The target is a nucleotidyl transferase AbiEii/AbiGii toxin family protein from Verrucomicrobiota.

Target sequence: MKLHSLEAVFRALNEAGVRYLVAGGVAVIAHGYVRFTQDLDLVIALDEPNAREAMKTLGRLGYQPRIPVKAEQFADAATRESWIREKQMLVFQLVSNAHPTVAIDVFVREPFDFEKEQRNAVRHELAPGVIVPVISLETLLRLKREANRPHDQQDIRMLTRQRSGTDLP

Starting binder, 85 residues: DDDDDDKKKYAKKVEKKAEKFVREHVKELKKRHRDGEIDDDEFEEDAEEYLEAVRLAARFQLGDAKFSKKLFEKLKKSLKEFLAN

A model of the two together, with the target as the first chain:
């Protein structure tokens, strides 16, 4: 996962005014557990204007859906519900030839109250003027406990061990 | 003035934590390579991608692109030394 591609994605989302939160492996890294990750996991506010702007913005960076649908279809709530029901979709995956080291996974449902979590998010300046909102450690741990895969269990162990005592900022 | 001292202490903690993570990750990569799970090219790619993850983590924790680049280069050198053994 190349840092310059992440910076480009976050800069573009911020400049477009897209409301998003970083989750998954990048959030694990941001909370202090250094590990390999290839996907950028995003939770976005799923109102139609925000979802449409997110897809337009990612499209300008060369991102295309991995499945044979149009990215703009993601903005329609009934379409997302059909994808959840018919494809058992958890994330909407996008890939770019311009940014091949950063696949993007967008949650098809809000896994938490977005506005509440946005107020609790940890904000990082990844580059000059590039502010990245990351879900809180509490929410990150909760999502991993719910998923409960072996790598989620490892992430929980490492995140909680590092948070006990002197390892925090 | 006091903020500068706190940042230096925190940066040293991040550096030590990153060095430990690199050592542990390289040990696991060496095991997978020895066991035939990854070949030489996969080993080098995975090690480089892990160093990029360390650089990303330092950028998130310190917000200092110059420091995170210095840390990355230091860890890359340490990785080459581990691979030589």
């Amino acid at each position: 996962m190349k840092l310059h591609s992440l910076e480009a994605v976050f800069r573009a989302l911020n400049e477009a005014g897209v409301r998003y939160l970083v989750a998954g492996g990048v959030a694990v890294i941001a909370h202090g557990y250094v590990r390999f990750t290839q996907d950028l996991d995003l939770v976005i506010a799923l109102d139609e204007p925000n979802a449409r702007e997110a897809m337009k913005t990612l499209g300008r960076l060369g991102y295309q859906p991995r499945i044979p649908v149009k990215a703009e279809q993601f903005a329609d709530a009934a379409t997302r519900e059909s994808w959840i029901r018919e494809k058992q979709m958890l994330v909407f995956q996008l890939v770019s030839n311009a940014h091949p080291t950063v696949a993007i996974d967008v949650f098809v449902r809000e896994p938490f109250d977005f506005e509440k979590e946005q107020r609790n998010a940890v904000r990082h300046e990844l580059a000059p003027g590039v502010i990245v909102p990351v879900i809180s450690l509490e929410t990150l741990l909760r999502l991993k406990r719910e998923a409960n895969r072996p790598h989620d269990q490892q992430d929980i162990r490492m995140l909680t061990r590092q948070r006990s005592g002197t390892d925090l900022p | 003035d006091d903020d500068d001292d706190d940042k230096k202490k925190y940066a040293k903690k991040v550096e030590k934590k990153a060095e430990k993570f690199v050592r542990e990750h390289v040990k696991e990569l060496k095991k997978r390579h020895r066991d035939g799970e990854i070949d030489d090219d996969e080993f080098e790619e995975d090690a480089e991608e892990y160093l990029e993850a360390v650089r990303l983590a330092a950028r998130f924790q310190l917000g200092d692109a110059k420091f995170s680049k210095k840390l990355f280069e230091k860890l890359k050198k340490s990785l080459k030394e581990f691979l030589a053994n």

Everything below, complexes and outcomes alike, was computed by a model rather than measured, so whether any of these designs really binds is unknown.

Start with a variant carrying two replacements on the binder's helix 2, L56→I and F60→Y. It scores far below the starting design, which stays the best design so far. Before the change, L56 sits against the target's L6 and I29, while F60 fills a pocket of V26, A30, H124, L126 and V132 and its backbone hydrogen-bonds to H124. Afterwards the model can't place either new side chain with confidence. One possible reason is that tyrosine brings a polar hydroxyl into a mostly greasy pocket, but the two replacements aren't separated here.

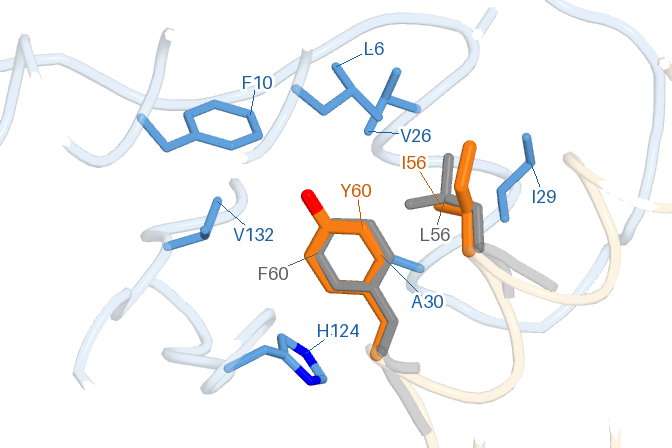
Close-up of L56→I and F60→Y, with old side chains in gray, new ones in orange and target residues L6, F10, V26, I29, A30, H124 and V132 in blue. In every panel, a dashed line is a polar contact in that particular model; the discussion ignores those that don't recur across predictions.

Next, K13→F on helix 1 is combined with E49→R and R55→M on helix 2. Computed binding is about the same, so the starting design is kept. Position 13 has no steady target contact with either residue. At 49, arginine still lies against the target's F36, as glutamate did. At 55, methionine nearly loses the contact arginine had with the target's L3, while the binder's A65 picks up P128. The small loss and the small gain may simply offset each other.

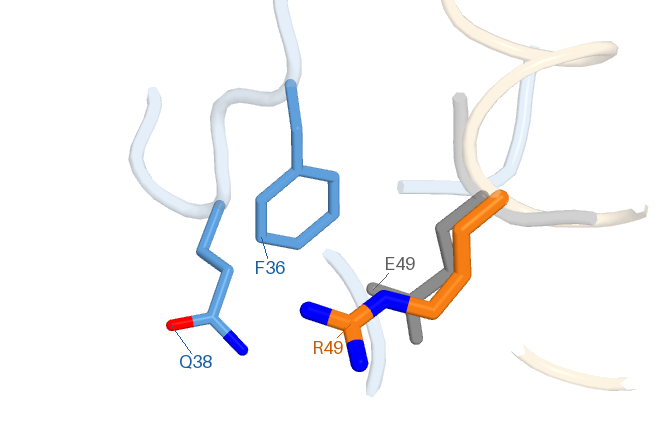
Close-up of E49→R beside the target's F36 and Q38.

A single replacement, E52→Q on helix 2, also leaves predicted binding essentially unchanged, and it isn't carried forward. Both side chains only graze the target's M1, K2 and L3. The swap removes a negative charge but keeps a polar side chain of similar size, and in this pose the charge seems to do little work. Nearby, the binder's Y50 gains a contact with F36, with no visible benefit overall.

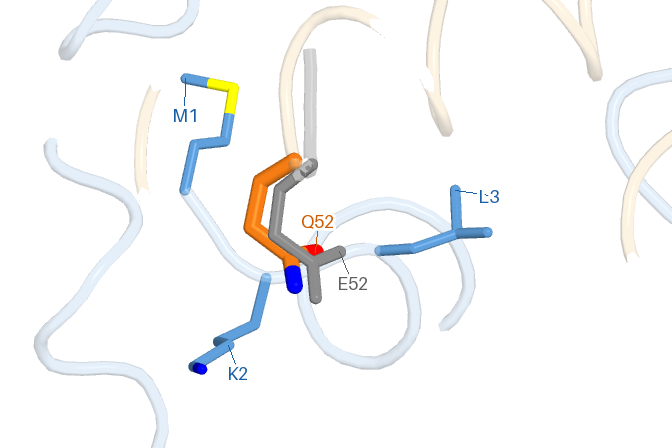
Close-up of E52→Q with target residues M1, K2 and L3.

Now three helix 2 replacements together: Y50→N, R55→S and A57→G. Again there is no real predicted change, and the starting design remains the reference. Y50 had been resting on the target's V34, and asparagine gives that up. Serine at 55 leaves only a faint touch on L3, and glycine at 57 keeps the same light brush with I29 and V34 that alanine had. R59 also loses its hydrogen bond to the backbone of L126, while L56 gains a contact with L126 and A65 one with P128. The losses look larger than the gains, so the contacts don't fully explain the flat result.

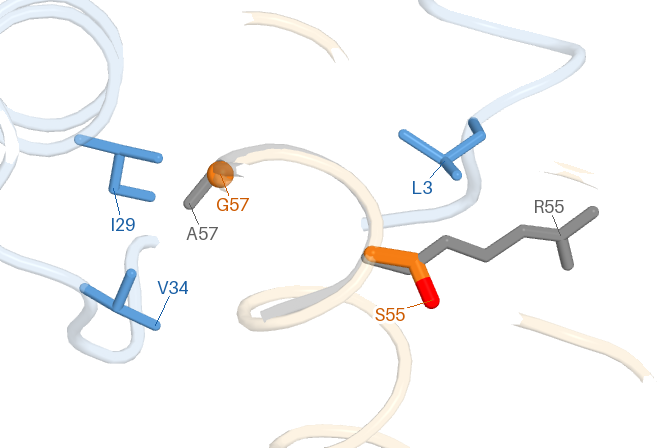
Close-up of R55→S and A57→G near the target's L3, I29 and V34.

F60→T, made alone, tests the pocket residue on helix 2 directly. It is predicted to impair binding, and the starting design holds. Phenylalanine had touched V26, A30, H124, L126 and V132; the model finds no dependable placement for threonine. Threonine is smaller and partly polar, so it probably can't fill a space that suited a large aromatic ring.

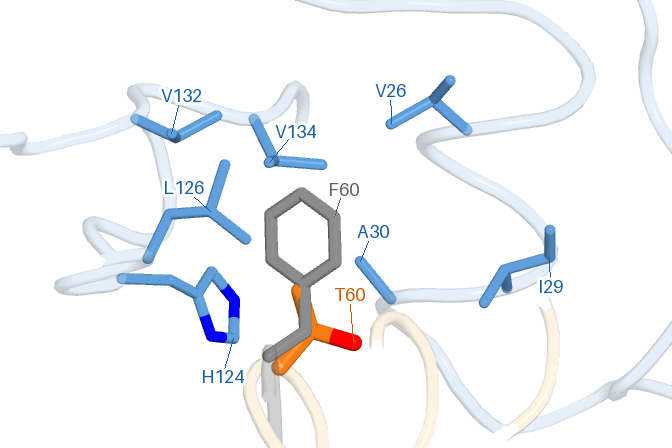
Close-up of F60→T with target residues V26, I29, A30, H124, L126, V132 and V134.

Two more helix 2 positions change together in the next variant: E49→M and A53→I. The predicted effect is positive, and this becomes the best design so far. M49 actually touches F36 less firmly than E49 did, grazing it and M1. I53, though, turns alanine's light brush with I29, V34 and R35 into firm contact with I29 and F36. The whole pose shifts too: Y50 reaches F36, A57 settles on V34, and E52 hydrogen-bonds to the backbone of L3, while V54 lets go of V34. The likeliest reading is that more greasy surface now meets a greasy patch, though the pair can't be split.

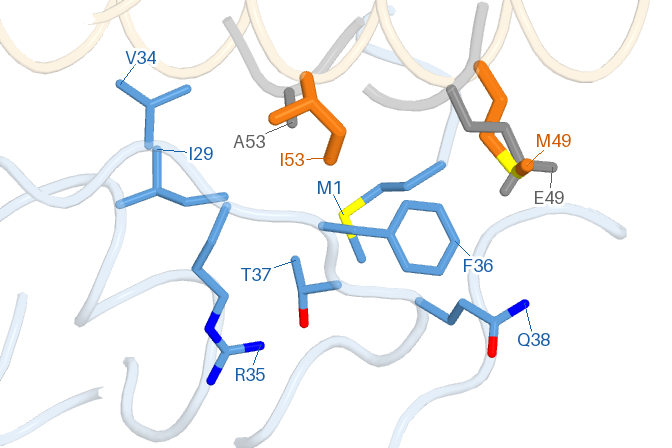
Close-up of E49→M and A53→I with target residues M1, I29, V34, R35, F36, T37 and Q38.

On that new background, L56→D is paired with F60→L on helix 2. The predicted loss is large, and the M49/I53 design stays in front. The leucine at 56 had been against L6 and I29, and the phenylalanine at 60 in its pocket; neither replacement gets a trustworthy position. Putting a negative charge among the target's hydrophobic side chains is a plausible cause, but leucine at 60 also gives up the aromatic ring, and nothing here tells the two apart.

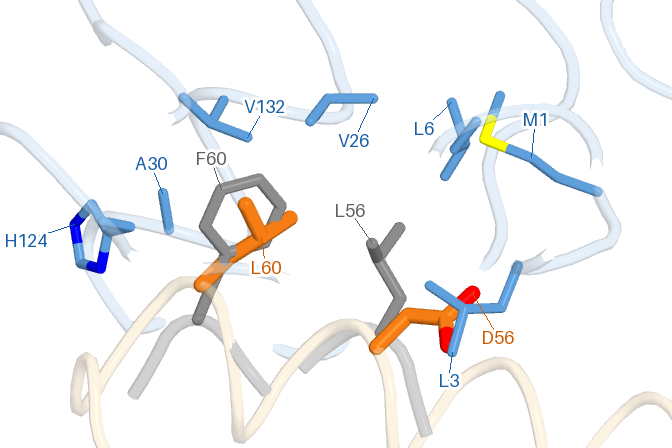
Close-up of L56→D and F60→L with target residues M1, L3, L6, V26, A30, H124 and V132.

Another pair spans both helices: Y10→R on helix 1 and Q61→L on helix 2. Computed binding goes up, and both replacements are carried forward. Position 10 has no steady contact before or after. Q61 had hydrogen-bonded to the backbone of I29 and touched G32; L61 drops that bond and sits on A30 and G32 instead. L56 loses I29 along the way. Leucine probably suits this nonpolar spot better than glutamine, but the contribution of R10 remains open.

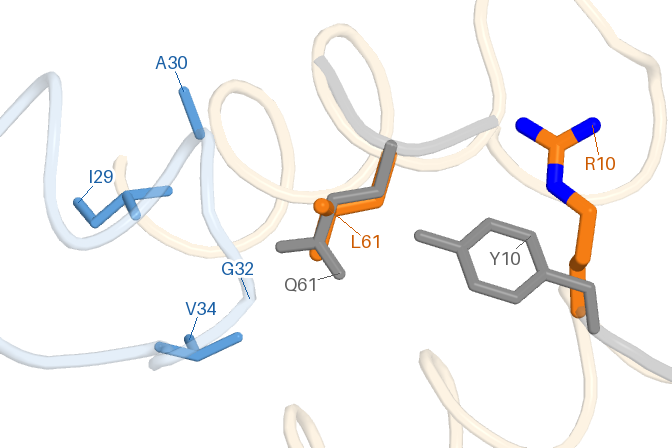
Close-up of Y10→R and Q61→L with target residues I29, A30, G32 and V34.

D6→R, near the start of helix 1, comes by itself. It scores level with the best design so far and isn't kept. Neither aspartate nor arginine makes a steady contact with the target, so even a full reversal of charge has little to act on in this pose.

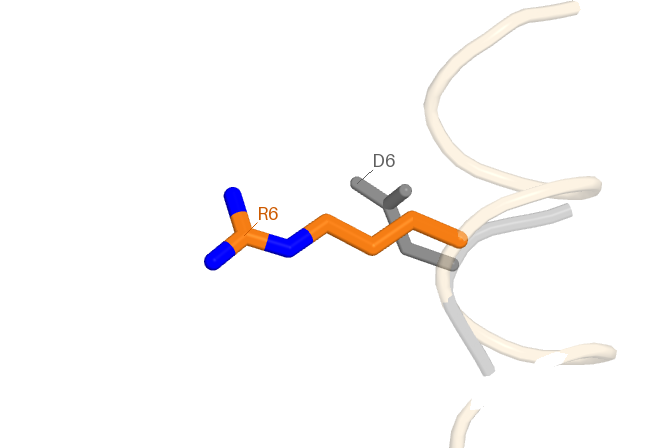
Close-up of D6→R, where no target residue is close enough to be drawn.

The same D6→R then appears with two other helix 1 replacements, K13→I and K17→R. This time there is a predicted gain, and all three are carried forward. R6 now lies against the target's P169, and I13 covers L168 and P169 where lysine had touched nothing steadily. R17 keeps its hydrogen bonds to the backbone of G32 and to Q162, adds one to the backbone of T166, and trades V34 for Q162 and L168. R10, idle until now, contacts L168 and P169 and hydrogen-bonds to the backbone of P169. Since D6→R alone did nothing, the gain presumably depends on the other two, singly or in combination, with I13 offering the nonpolar tail a nonpolar partner.

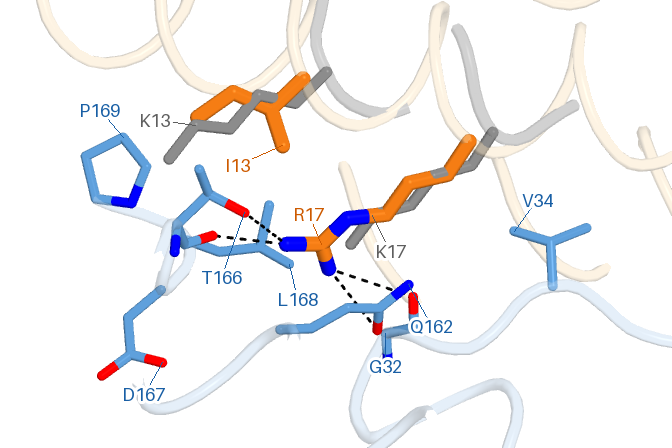
Close-up of K13→I and K17→R with target residues G32, V34, Q162, T166, D167, L168 and P169.

Next, R6→A on helix 1 joins L56→R on helix 2. The variant scores far below the best design so far, which is unchanged. R6 had touched P169 and L56 had touched L6, and afterwards neither position is confidently modelled. Arginine's charge is a poor match for the hydrophobic L6, which may be the larger problem, but this variant can't prove it.

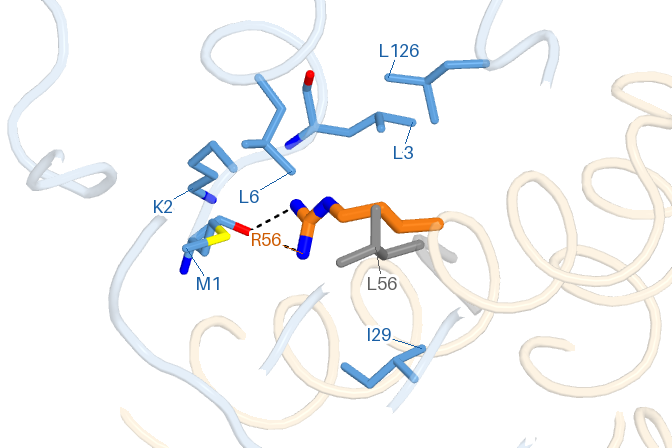
Close-up of L56→R with target residues M1, K2, L3, L6, I29 and L126.

Helix 1 changes twice in the following variant: R6→P and R10→F. It is predicted to impair binding, and both arginines stay. P6 loses P169. F10 holds on to L168 but gives up P169 and the hydrogen bond to its backbone, which phenylalanine's side chain cannot make. The damage spreads: V14 and R17 both let go of L168, and R17 also loses its bond to T166. A new M49 contact with T101 doesn't make up for it.

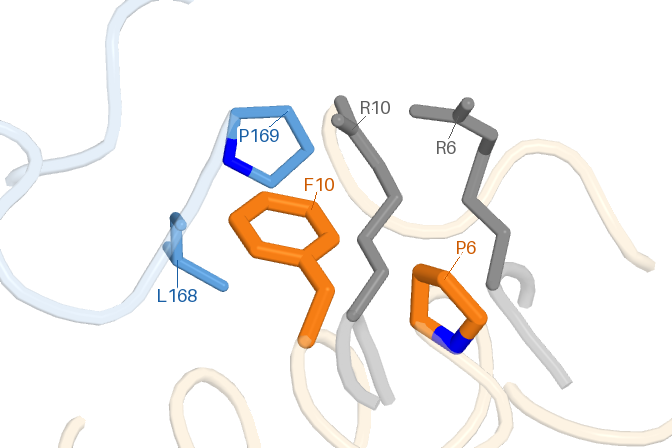
Close-up of R6→P and R10→F with target residues L168 and P169.

Back on helix 2, R55→Q is combined with L56→E. Predicted binding falls sharply, so the best design so far is retained. R55 had contacted L3 and L56 had contacted L6; the model is sure of neither replacement's position. A charged glutamate facing L6 is the more suspicious of the two, given that charge there is costly to bury, but they were only tried together.

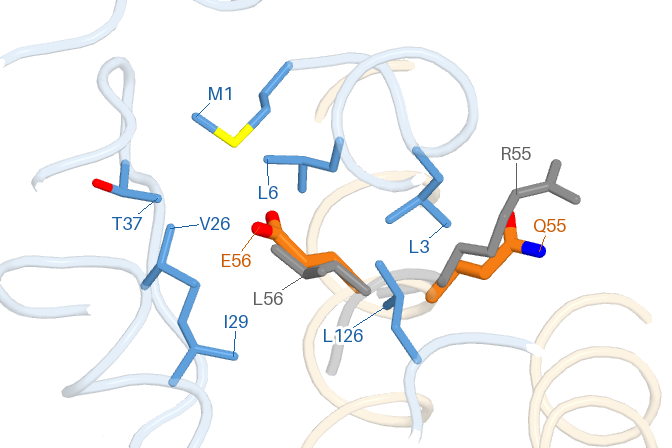
Close-up of R55→Q and L56→E with target residues M1, L3, L6, V26, I29, T37 and L126.

F21→L, alone on helix 1, is a gentler swap of one hydrophobic residue for another. Even so, the predicted effect is negative, and phenylalanine stays. F21 spans V34, R35 and F36 on the target; L21 reaches V34 and R35 but not F36. The smaller, non-aromatic side chain probably covers too little of this patch.

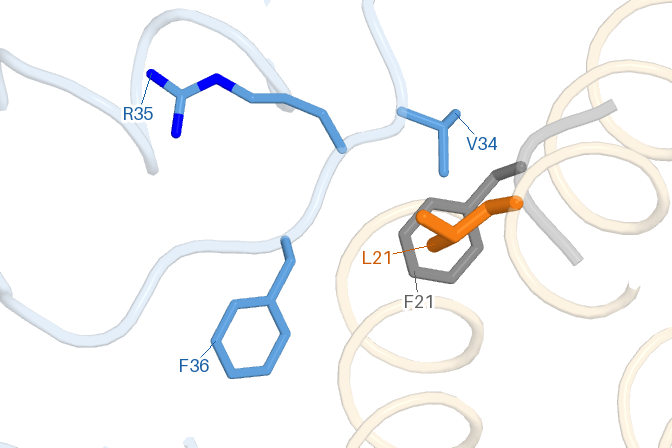
Close-up of F21→L with target residues V34, R35 and F36.

Three replacements come together next: R17→Y on helix 1, with M49→F and R59→I on helix 2. The result is a large predicted loss, and none is kept. Y17 swaps all of R17's hydrogen bonds for contact with V34. F49 does better than methionine locally, resting on M1 and F36. I59 touches L126 but loses L3, the salt bridge with the target's E7 and the hydrogen bond to the backbone of L126. Losing charged and polar partners at 17 and 59 is the likely reason, in unknown proportions.

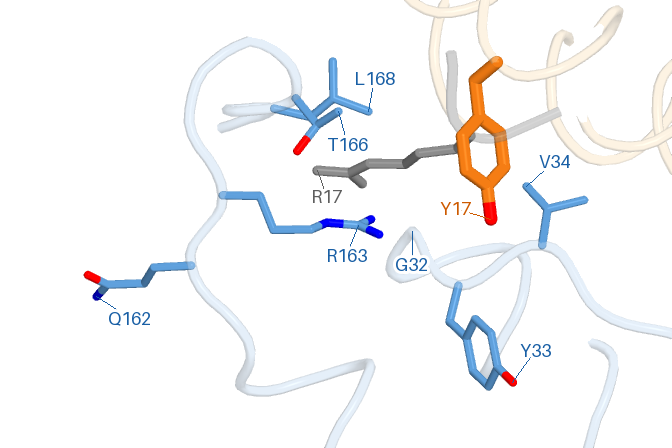
Close-up of R17→Y with target residues G32, Y33, V34, Q162, R163, T166 and L168.

S68→Q sits on helix 3, away from the target. Computed binding improves, and the replacement is carried forward. Neither serine nor glutamine contacts the target steadily. Elsewhere, R10 gains a hydrogen bond to the backbone of L168 and H25 meets F36, while R17 loses its bond to T166. How a change at 68 would cause this isn't clear from the contacts.

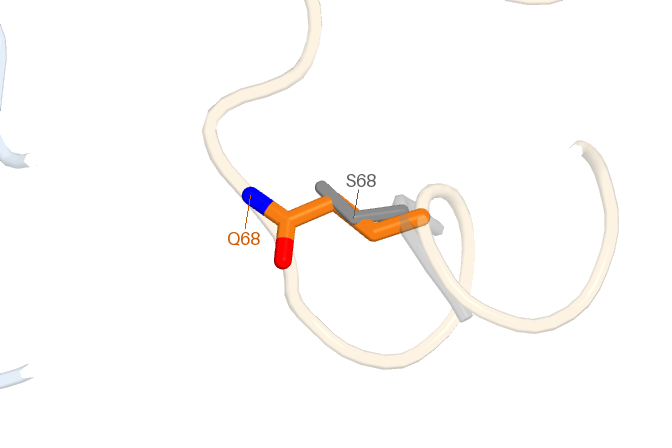
Close-up of S68→Q, where no target residue is close enough to be drawn.

That variant is the overall best, and it is predicted to bind far better than the starting design. Its sequence: DDDDDRKKKRAKIVEKRAEKFVREHVKELKKRHRDGEIDDDEFEEDAEMYLEIVRLAARFLLGDAKFQKKLFEKLKKSLKEFLAN

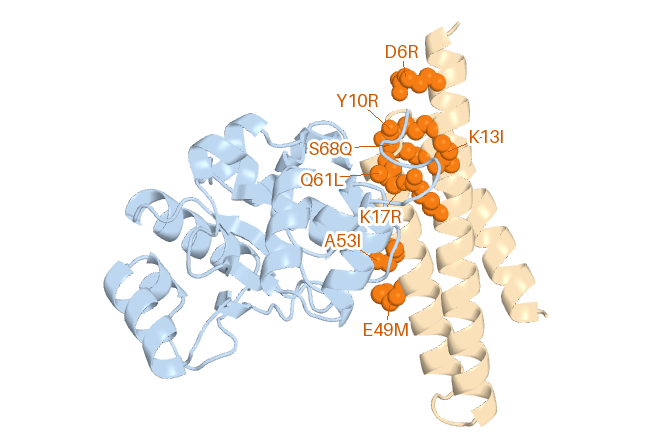
The whole final complex, with the target in pale blue, the binder in pale orange and the side chains that differ from the start as orange spheres.

So what does this target want? The predictions favor a large aromatic at 60, where phenylalanine fills the pocket around V26, A30 and V132; threonine alone was worse, and tyrosine and leucine appeared only in losing pairs. They also favor phenylalanine at 21. Keep leucine at 56, facing L6: isoleucine, aspartate, arginine and glutamate all came with large losses, though never alone. Isoleucine at 53 and leucine at 61 look useful against the target's nonpolar surface, each with a partner that shares the credit. Arginine at 59 is worth keeping for E7 and the backbone of L126. For the target's tail at L168 and P169, isoleucine at 13 with arginines at 6, 10 and 17 is the favored set, combining greasy contact with hydrogen bonds. Positions 52 and 55 seem more forgiving, although glutamine at 55 was tried only in a losing pair. Above all, avoid putting charge at 56 or shrinking the aromatics at 21 and 60.